# Reading the interface of a minibinder for MBELCI_0233

The surface our binder covers is mostly loop, with a short stretch of helix, and it mixes nonpolar side chains with exposed backbone and some polar and charged groups. It belongs to the UPF0434 protein MBELCI_0233 from Alphaproteobacteria. The binder is a helical miniprotein of 92 residues.

Target sequence: MTDDPNLPGDLPPPPVPPVDPIPDPGPDPRAGRAAFDRRMLEALVCPQTQGPLTYDAERQELVSRAANLAYPIRGGIPVMLADEARALE

Starting binder: SRKALLILKRKARKIYKILKRTKDPEDRIYVMIFANLLLQAIHLFKKGEDEDRKRRIKRLIRMMEEFANSVSNKEIREFLEEIIEIVEEALN

Folding the sequences together gives this model.
Amino acid sequence: MTDDPNLPGDLPPPPVPPVDPIPDPGPDPRAGRAAFDRRMLEALVCPQTQGPLTYDAERQELVSRAANLAYPIRGGIPVMLADEARALE
Amino acid sequence: SRKALLILKRKARKIYKILKRTKDPEDRIYVMIFANLLLQAIHLFKKGEDEDRKRRIKRLIRMMEEFANSVSNKEIREFLEEIIEIVEEALN
């Protein structure tokens, strides 16, 4: 009998996202053209490492330090294709 | 298996084109998560064919089914279901 809890990083599923939709655009859509909902970070993982992503609002990227990649956010959509990503230093 | 991988990569790129045109905010969420799950499955296929990876891909397929079933737009849902069939065939 083993109480082996799911280990992060090895076991796949991201949590099921809340049923609620992406909230309304911020109070000023002009200021938040890329209205990425930070709550999506709980549902999205790096496809290569299944690890966490860090939101860089200034660059509009989701950063995977473990993969050494920054995925672009275009129109509020994180494009998590490796050939579209910026390699970190 | 190499043919299936190429097809799945093309489908993944098409999902992002669909997302640009998807207006329903709930559908955008579900399709975005579906794309993330698909890319995880593609990565596992690239890493080989051991039993642990097959089990992980099967779990991803069940999650992909849940999110595809939540999409309200019928044309989008049917496209996602087609992708699921391809992933399932690649396992067998």
């Amino acid at each position: 009998m083993t109480d082996d809890p799911n280990l992060p990083g090895d076991l796949p599923p991201p949590p099921v996202p809340p049923v609620d939709p992406i909230p309304d655009p911020g109070p000023d859509p002009r200021a938040g053209r890329a209205a990425f909902d930070r709550r999506m970070l709980e549902a999205l993982v790096c496809p290569q490492t299944q690890g966490p992503l860090t939101y860089d609002a200034e660059r509009q990227e989701l950063v995977s330090r473990a993969a050494n990649l920054a995925y672009p956010i275009r129109g509020g959509i994180p494009v998590m294709l490796a050939d579209e990503a910026r390699a970190l230093e | 298996s190499r043919k299936a991988l190429l097809i799945l990569k093309r489908k993944a790129r098409k999902i992002y084109k669909i997302l640009k045109r998807t207006k329903d905010p709930e559908d955008r969420i579900y399709v975005m998560i579906f794309a993330n799950l698909l890319l995880q499955a593609i990565h596992l296929f690239k890493k080989g064919e051991d039993e642990d990876r097959k089990r992980r891909i099967k779990r991803l397929i069940r999650m992909m089914e849940e999110f595809a079933n939540s999409v309200s737009n019928k044309e989008i849902r049917e496209f996602l279901e087609e992708i699921i069939e391809i992933v399932e065939e690649a396992l067998n």

Every structure and binding outcome here is computed, not measured. Each trial mutates the current lead, the best design so far, and is judged against it. Residues belong to the binder unless marked as the target's.

## Trial 1

Binding is evaluated for Ile29Phe with Ile33Val, which together are predicted to help. Both sit in helix 2. Ile29 lies against target Ile22 and Met40, whereas the broader phenylalanine ring spans target Arg39, Met40 and Ala43. The smaller Val33 largely withdraws from target Met40 and Ala43, perhaps making room for the ring. The binder shifts, and Glu26 gains a salt bridge to target Arg39. This pair is carried forward in the current lead.

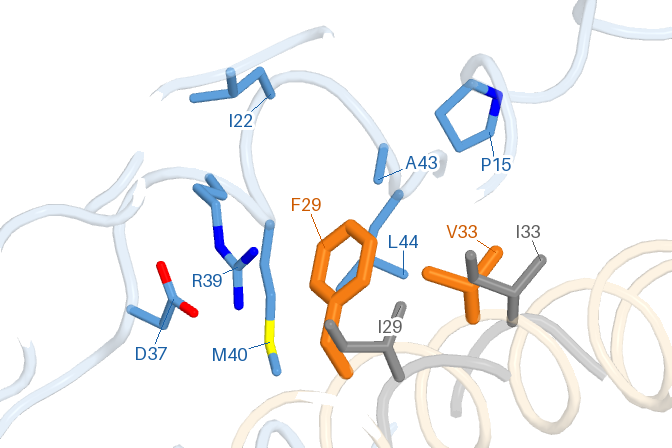
Ile29Phe and Ile33Val near target Arg39, Met40 and Ala43, with old side chains gray, new ones orange and target residues blue. Dashes in these pictures mark polar contacts in a single prediction; the text goes by what most predictions agree on, which may be fewer bonds.

## Trial 2

What Met32Arg and Glu66Phe do, basically, is reduce predicted binding sharply. No reliable bound arrangement emerges. In the current lead, Met32 of helix 2 nestles among target Met40, Pro78 and Met80, while Glu66 of helix 3 has no steady partner. Burying a charge among nonpolar groups is costly, so arginine is the likelier culprit.

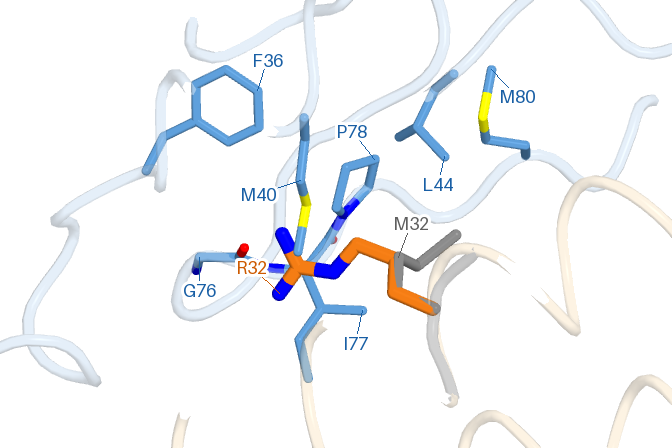
Met32Arg, laid onto the earlier pose, near target Met40, Pro78 and Met80.

## Trial 3

According to the model, Arg13Met, Leu39Tyr, Arg56Pro and Glu66Thr appear to compromise binding severely. In helix 1, Met13 cannot keep arginine's salt bridge to target Asp83 and only grazes target Leu81. Pro56 loses a hydrogen bond to target Gln50 and may distort helix 3. Tyr39 retains leucine's partners, target Pro47, Met80 and Leu81, and position 66 stays unengaged. The lost polar contacts and the proline are all plausible causes.

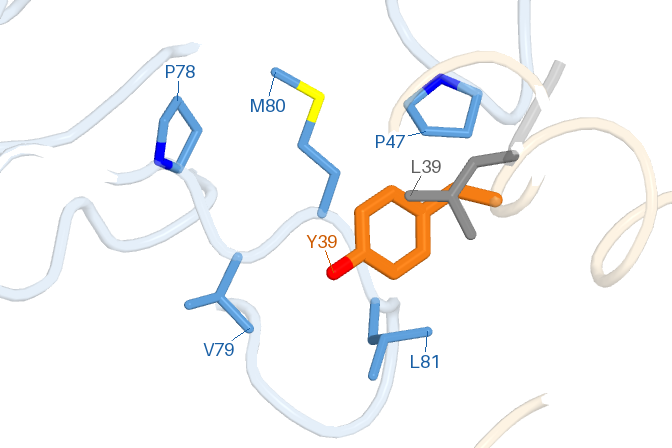
Leu39Tyr beside target Pro47, Met80 and Leu81.

## Trial 4

Next we evaluate Tyr16Leu, Phe29Val, Asn36Gln and Leu44Ile, which hurt predicted binding badly. The binder's placement becomes uncertain. Tyr16 of helix 1 normally lies on target Ile77, Val79 and Leu81 and hydrogen-bonds to the target backbone at Pro78 and Met80. Asn36 of helix 2 bonds to the backbone of target Val45. Leucine lacks tyrosine's hydroxyl, glutamine may overreach, and valine covers less than Phe29, so several supports may fail together. Leu44 has no steady contact to lose.

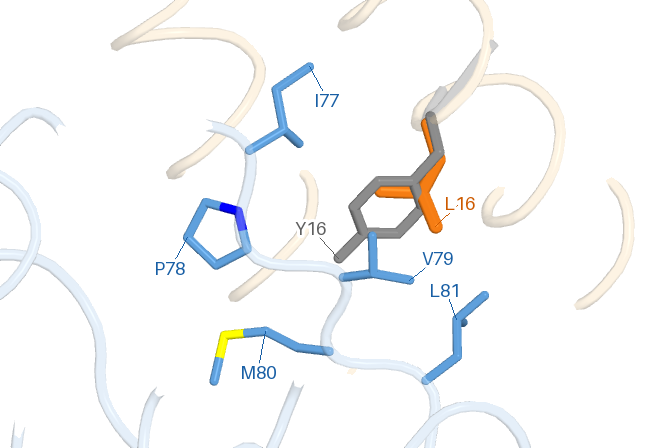
Tyr16Leu, laid onto the earlier pose, near target Ile77, Val79 and Leu81.

## Trial 5

The combined effect of Arg13Lys, Lys20Ala, Glu26Lys and Leu44Phe is to boost predicted binding. Lys13 preserves both the salt bridge to target Asp83 and the packing on target Leu81. Phe44, in helix 2, reaches target Gln50, where leucine had no steady contact. Position 20 still only brushes target Ile77, and Lys26 gives up the salt bridge to target Arg39, which therefore seems dispensable. The new ring may contribute, but the pose also shifts and no mutation is tested alone. All four join the current lead.

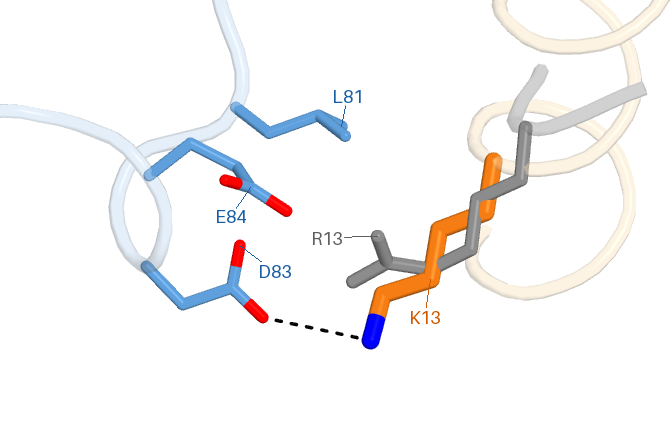
Arg13Lys beside target Leu81, Asp83 and Glu84.

## Trial 6

By the calculations, Ala12Arg and Arg59Glu appear to weaken binding greatly. The model cannot settle on a complex. Ala12 sits just at the edge of target Leu81, where arginine might crowd the interface. Arg59 of helix 3 rests on target Leu11, in an acidic, proline-rich segment that could repel glutamate.

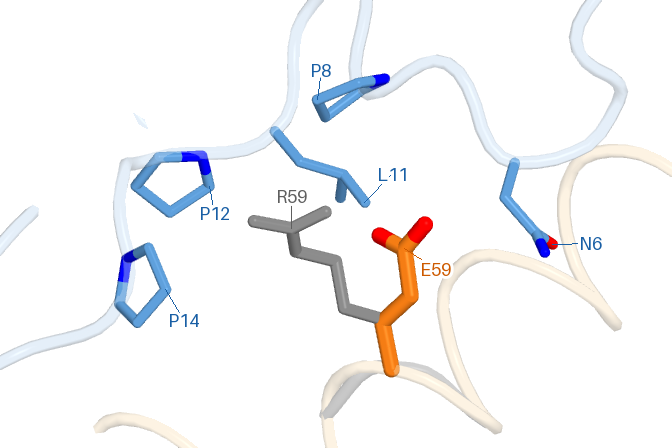
Arg59Glu, laid onto the earlier pose, near target Pro8, Leu11 and Pro14.

## Trial 7

Binding is evaluated for Tyr16Phe, Phe29Glu, Asn36Glu and Met63Arg, which lower the prediction steeply. No dependable pose remains. Phe16 lacks the hydroxyl that presumably bonds to the backbone of target Met80. Charges replace Phe29, now against target Val16, Pro18, Met40 and Ala43, and Met63, against target Pro14 and Pro15. Glu36 also lacks asparagine's hydrogen-bond donor. With so much changed, we cannot tell what the hydroxyl alone is worth.

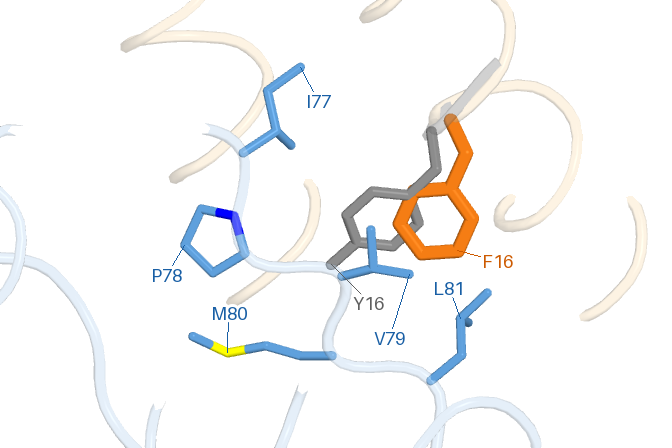
Tyr16Phe, laid onto the earlier pose, near target Ile77, Met80 and Leu81.

## Trial 8

What Lys13Glu and Leu39Arg do is cut predicted binding drastically. The complex is no longer well defined. Glu13 would face target Asp83 with a like charge, and Arg39 would bring a charge into the nonpolar patch of target Pro47, Met80 and Leu81 that leucine occupies. Either mismatch could be enough.

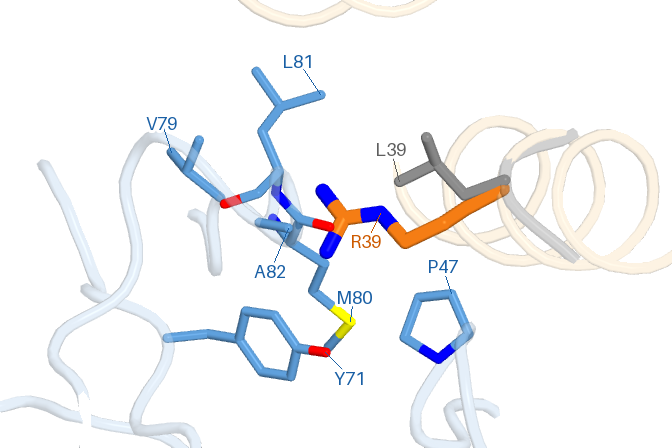
Leu39Arg, laid onto the earlier pose, near target Pro47, Met80 and Leu81.

## Trial 9

In the model, Ala20Leu, Arg28Ile, Phe29Met and Val33Ala appear to compromise binding heavily. Ile28, in helix 2, loses arginine's hydrogen bond to the backbone of target Gly75 and scarcely reaches target Ile77. Of the ring's partners, Met29 keeps only target Met40. Ala33 has no steady contact, and Leu20 merely skims target Arg74 and Ile77. Thinner packing along helix 2 is a reasonable explanation.

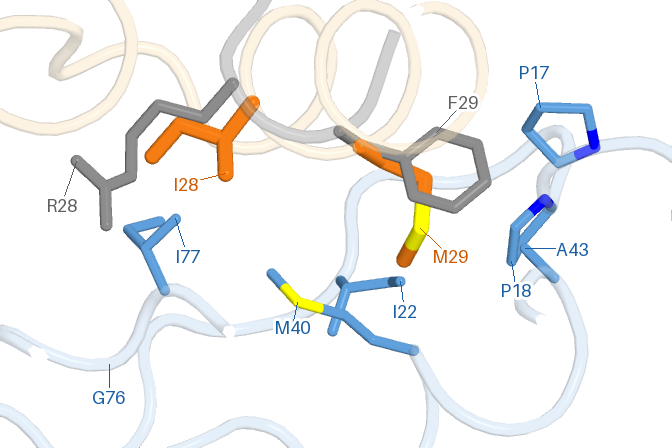
Phe29Met and Arg28Ile near target Met40, Ala43 and Ile77.

## Trial 10

We evaluate Lys13Met, Arg28Tyr, Gln40Met and Arg59Tyr, which are predicted to hurt binding greatly. The binder finds no convincing placement. Methionine again removes the charge facing target Asp83. The other mutations disturb Arg28 at target Gly75 and Ile77, Gln40 at target Val45 and Pro47, and Arg59 at target Leu11. Losing three positive charges may also matter against an acidic target.

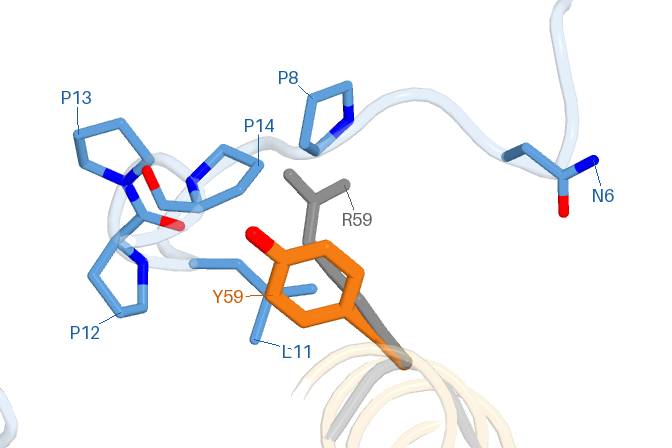
Arg59Tyr, laid onto the earlier pose, near target Pro8, Leu11 and Pro14.

## Trial 11

Essentially, Phe29Ser and Arg56His reduce expected binding by a wide margin. Small, polar Ser29 abandons the ring's nonpolar partners and makes only glancing contact with target Phe36. His56 loses the salt bridge to target Asp10 and the packing on target Leu11 that Arg56 has in the current lead. Both losses probably count.

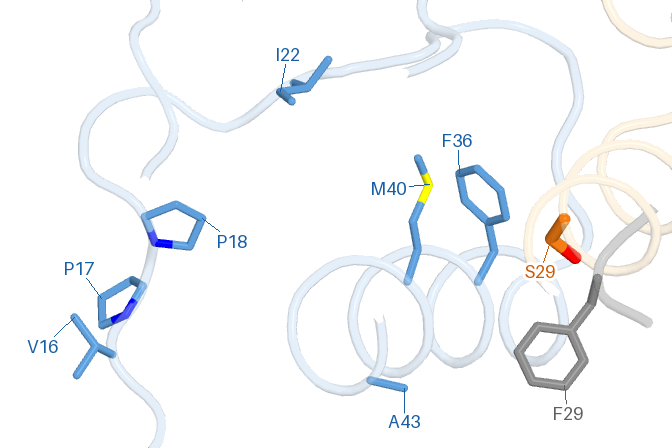
Phe29Ser near target Pro18, Phe36, Met40 and Ala43.

## Trial 12

According to the calculations, Lys13Arg, Asn36Phe, Leu39Tyr and Arg55Ser appear very damaging to binding. The pose is unreliable. Arg13 has already shown it can pair with target Asp83, and Arg55 only brushes the target's N-terminal segment. Suspicion falls more on Phe36, whose ring cannot hydrogen-bond to target Val45 and may crowd the interface alongside Tyr39, one helical turn away.

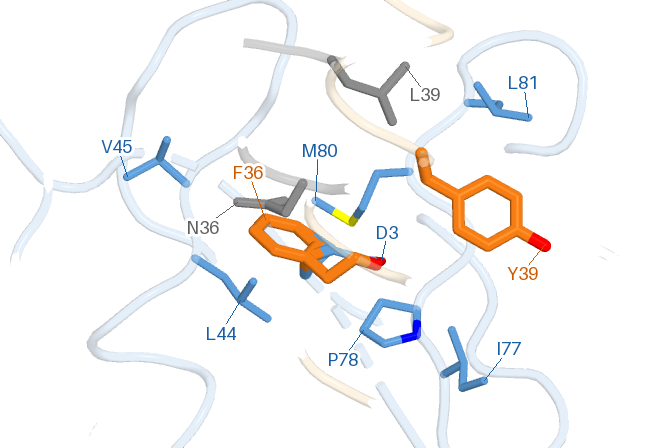
Asn36Phe and Leu39Tyr near target Leu44, Val45, Met80 and Leu81.

## Trial 13

Binding is evaluated for Ala20Glu, Asn36Lys, His43Ala and Arg55Met, which make the prediction much worse. No trustworthy complex results. In helix 2, Asn36 and His43 hydrogen-bond to the target backbone at Val45 and Gln48, respectively. Such bonds demand precise geometry: lysine is probably too long, and alanine has no polar side chain. Ala20 and Arg55 have only marginal contacts to lose.

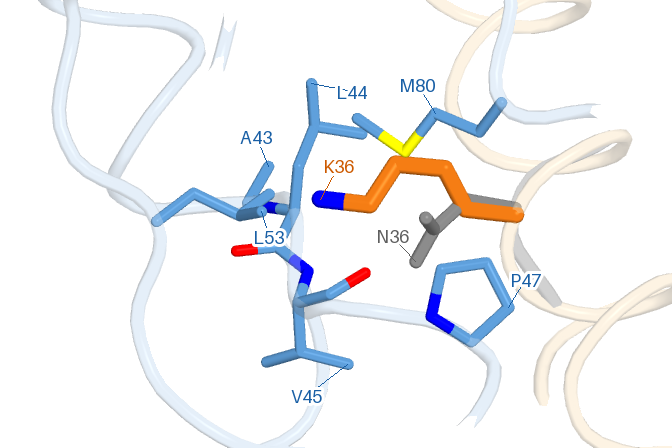
Asn36Lys, laid onto the earlier pose, near target Leu44, Val45 and Pro47.

## Trial 14

The net effect of Tyr16Met, Ala20Val, Tyr30Asn and Asn36Met is a large drop in predicted binding. The model cannot place the binder with confidence. Methionine could offer packing at positions 16 and 36, but is a poor substitute for the groups bonding to the backbone of target Met80 and Val45. Ala20 and Tyr30 only graze target Ile77 and Pro17, making them less obvious suspects.

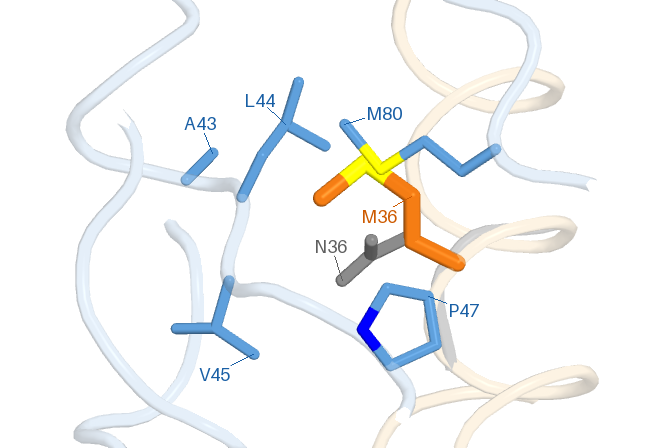
Asn36Met, laid onto the earlier pose, near target Leu44, Val45 and Met80.

## Trial 15

As modelled, Arg21Lys, Glu49Arg, Phe67His and Glu88Lys appear to compromise binding severely. The binder adopts a different pose, with His67 of helix 3 on target Met40, whereas Phe67 lay on target Pro15. The other three positions have no steady target contact before or after. The contacts do not readily explain so large a loss.

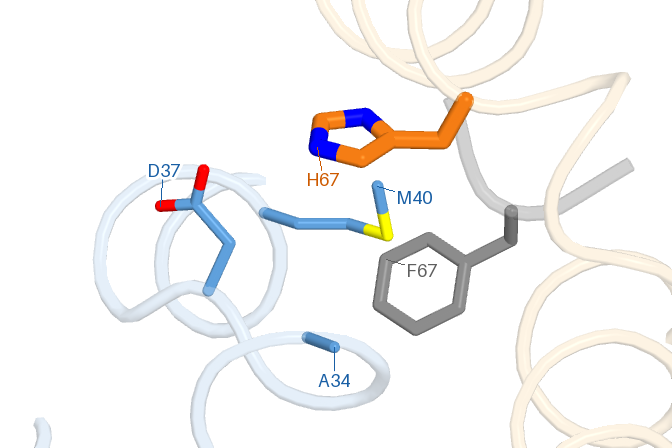
Phe67His, with the old binder laid onto the new pose, near target Ala34, Asp37 and Met40.

## Trial 16

We evaluate Lys9Glu, Leu19Ala, Arg28Leu and Met32Val, which help predicted binding. Leu28 gives up the hydrogen bond to target Gly75 but still packs on target Ile77, as does Ala19 in helix 1. Val32 keeps target Met40 and Pro78 while releasing target Leu44 and Ile77. Glu9 remains unengaged, and Lys26 now meets target Pro21. Smaller side chains may let the surfaces fit more comfortably, though the contacts alone do not account for the gain. All four are carried into the current lead.

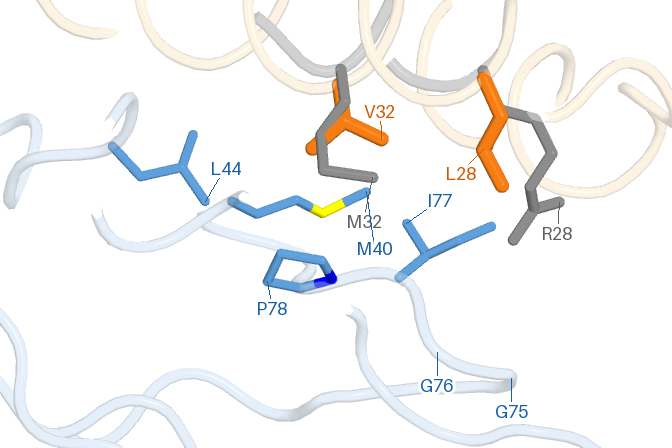
Met32Val and Arg28Leu near target Met40, Ile77 and Pro78.

## Trial 17

What Ala19Ile, Ala20Glu, Leu28Ala and Ser70Leu do is lower predicted binding substantially. Ile19 and Glu20 both lie on target Ile77, and Glu20 adds a backbone hydrogen bond with target Arg33. However, Ala28 leaves target Ile77, and Leu70 finds no partner. As the binder shifts, Val32 trades target Met40 for target Phe36, and Gln40 loses target Val45. The new contacts seemingly fail to repay those losses.

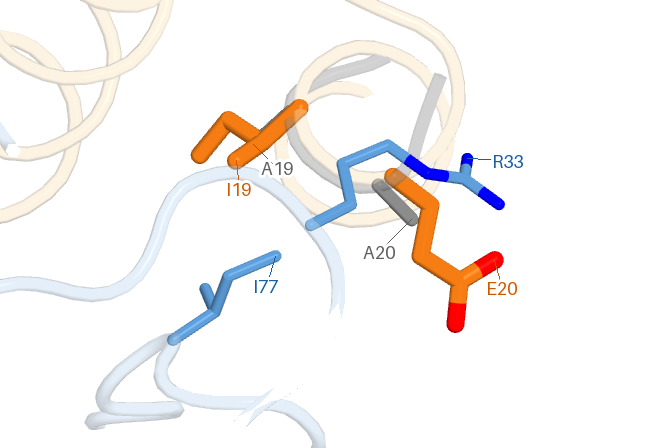
Ala20Glu and Ala19Ile, with the old binder laid onto the new pose, near target Arg33 and Ile77.

## Trial 18

By the model's estimate, Leu28Phe, Phe44Trp, Arg56Leu and Arg59Lys appear to impair binding strongly. Phe28 adds target Ala34, Ala35 and Met40, Trp44 adds target Leu11, and Leu56 reaches target Leu7. Lys59 moves from target Pro8 and Leu11 to target Asp3. Meanwhile, Lys26 loses target Pro21 and Phe29 loses target Pro18. The larger rings may displace the binder: touching more residues need not mean fitting better.

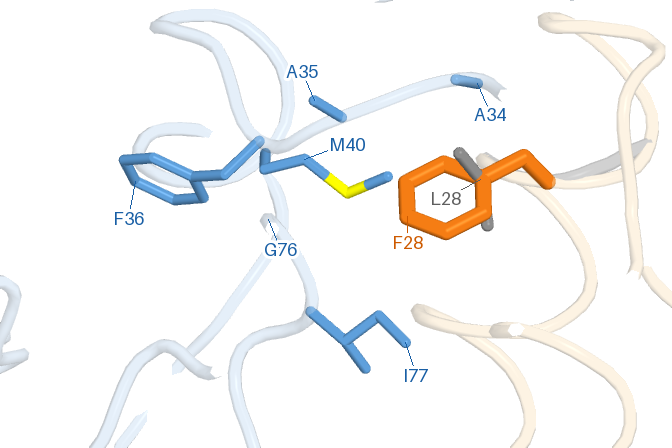
Leu28Phe, with the old binder laid onto the new pose, near target Ala34, Ala35, Met40 and Ile77.

## Trial 19

Binding is evaluated for Ala20Trp, Phe29Met, His43Val and Arg56Thr, which hurt the prediction. Trp20 gains packing on target Gly75 and a backbone hydrogen bond with target Arg33, while Thr56 just brushes target Leu11. Met29 keeps target Met40 but exchanges target Pro18 and Ala43 for target Phe36. Val43 still touches target Gln48 but loses the hydrogen bond. Those changes at positions 29 and 43 plausibly outweigh the additions.

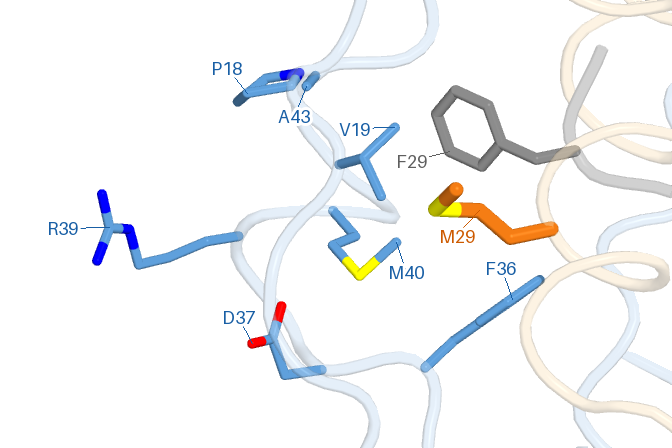
Phe29Met near target Pro18, Phe36, Met40 and Ala43.

## What this target wants from a binder

The best design comes from trial 16 and retains the mutations of trials 1 and 5. It is predicted to bind far better than the starting design, with a confidently modelled interface.

Final binder: SRKALLILERKAKKIYKIAARTKDPKDLFYVVVFANLLLQAIHFFKKGEDEDRKRRIKRLIRMMEEFANSVSNKEIREFLEEIIEIVEEALN

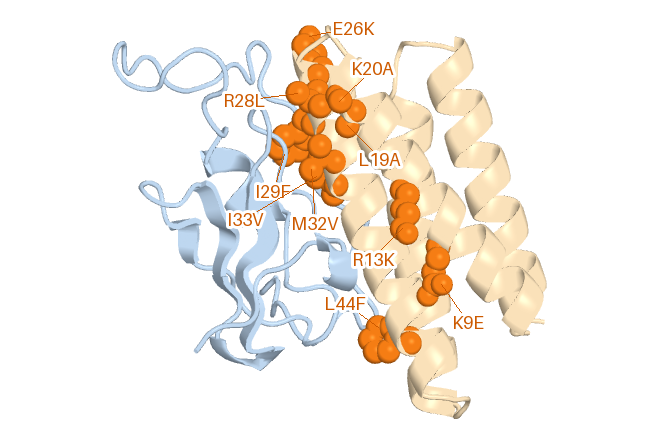
The final complex, with the target pale blue, the binder pale orange and side chains that differ from the start as orange spheres.

Because mutations always come in groups, preferences at single positions are inferences. In helix 1, the predictions favor a positive side chain at position 13, facing target Asp83, and tyrosine at 16, lying on target Ile77, Val79 and Leu81 while bonding to the backbone of target Met80.

Helix 2 carries most of the interface. Here the predictions favor phenylalanine at 29 against target Pro18, Met40 and Ala43, with modest nonpolar side chains nearby: Leu28 on target Ile77, Val32 on target Met40 and Pro78, and Val33 on target Ala43. Leu39 covers target Pro47, Met80 and Leu81, Gln40 lies on target Val45 and Pro47, and Phe44 reaches target Gln50. Asn36 and His43 supply hydrogen bonds to the target backbone, and every variant replacing Asn36 lacks a reliable pose. In helix 3, Arg59 rests on target Pro8 and Leu11.

The predictions disfavor charges at the nonpolar positions 29, 32 and 39, removal or reversal of the charge at 13, and replacement of Tyr16, Asn36 or His43. They also give little reward for extra bulk at the edges when it shifts the binder away from this central fit.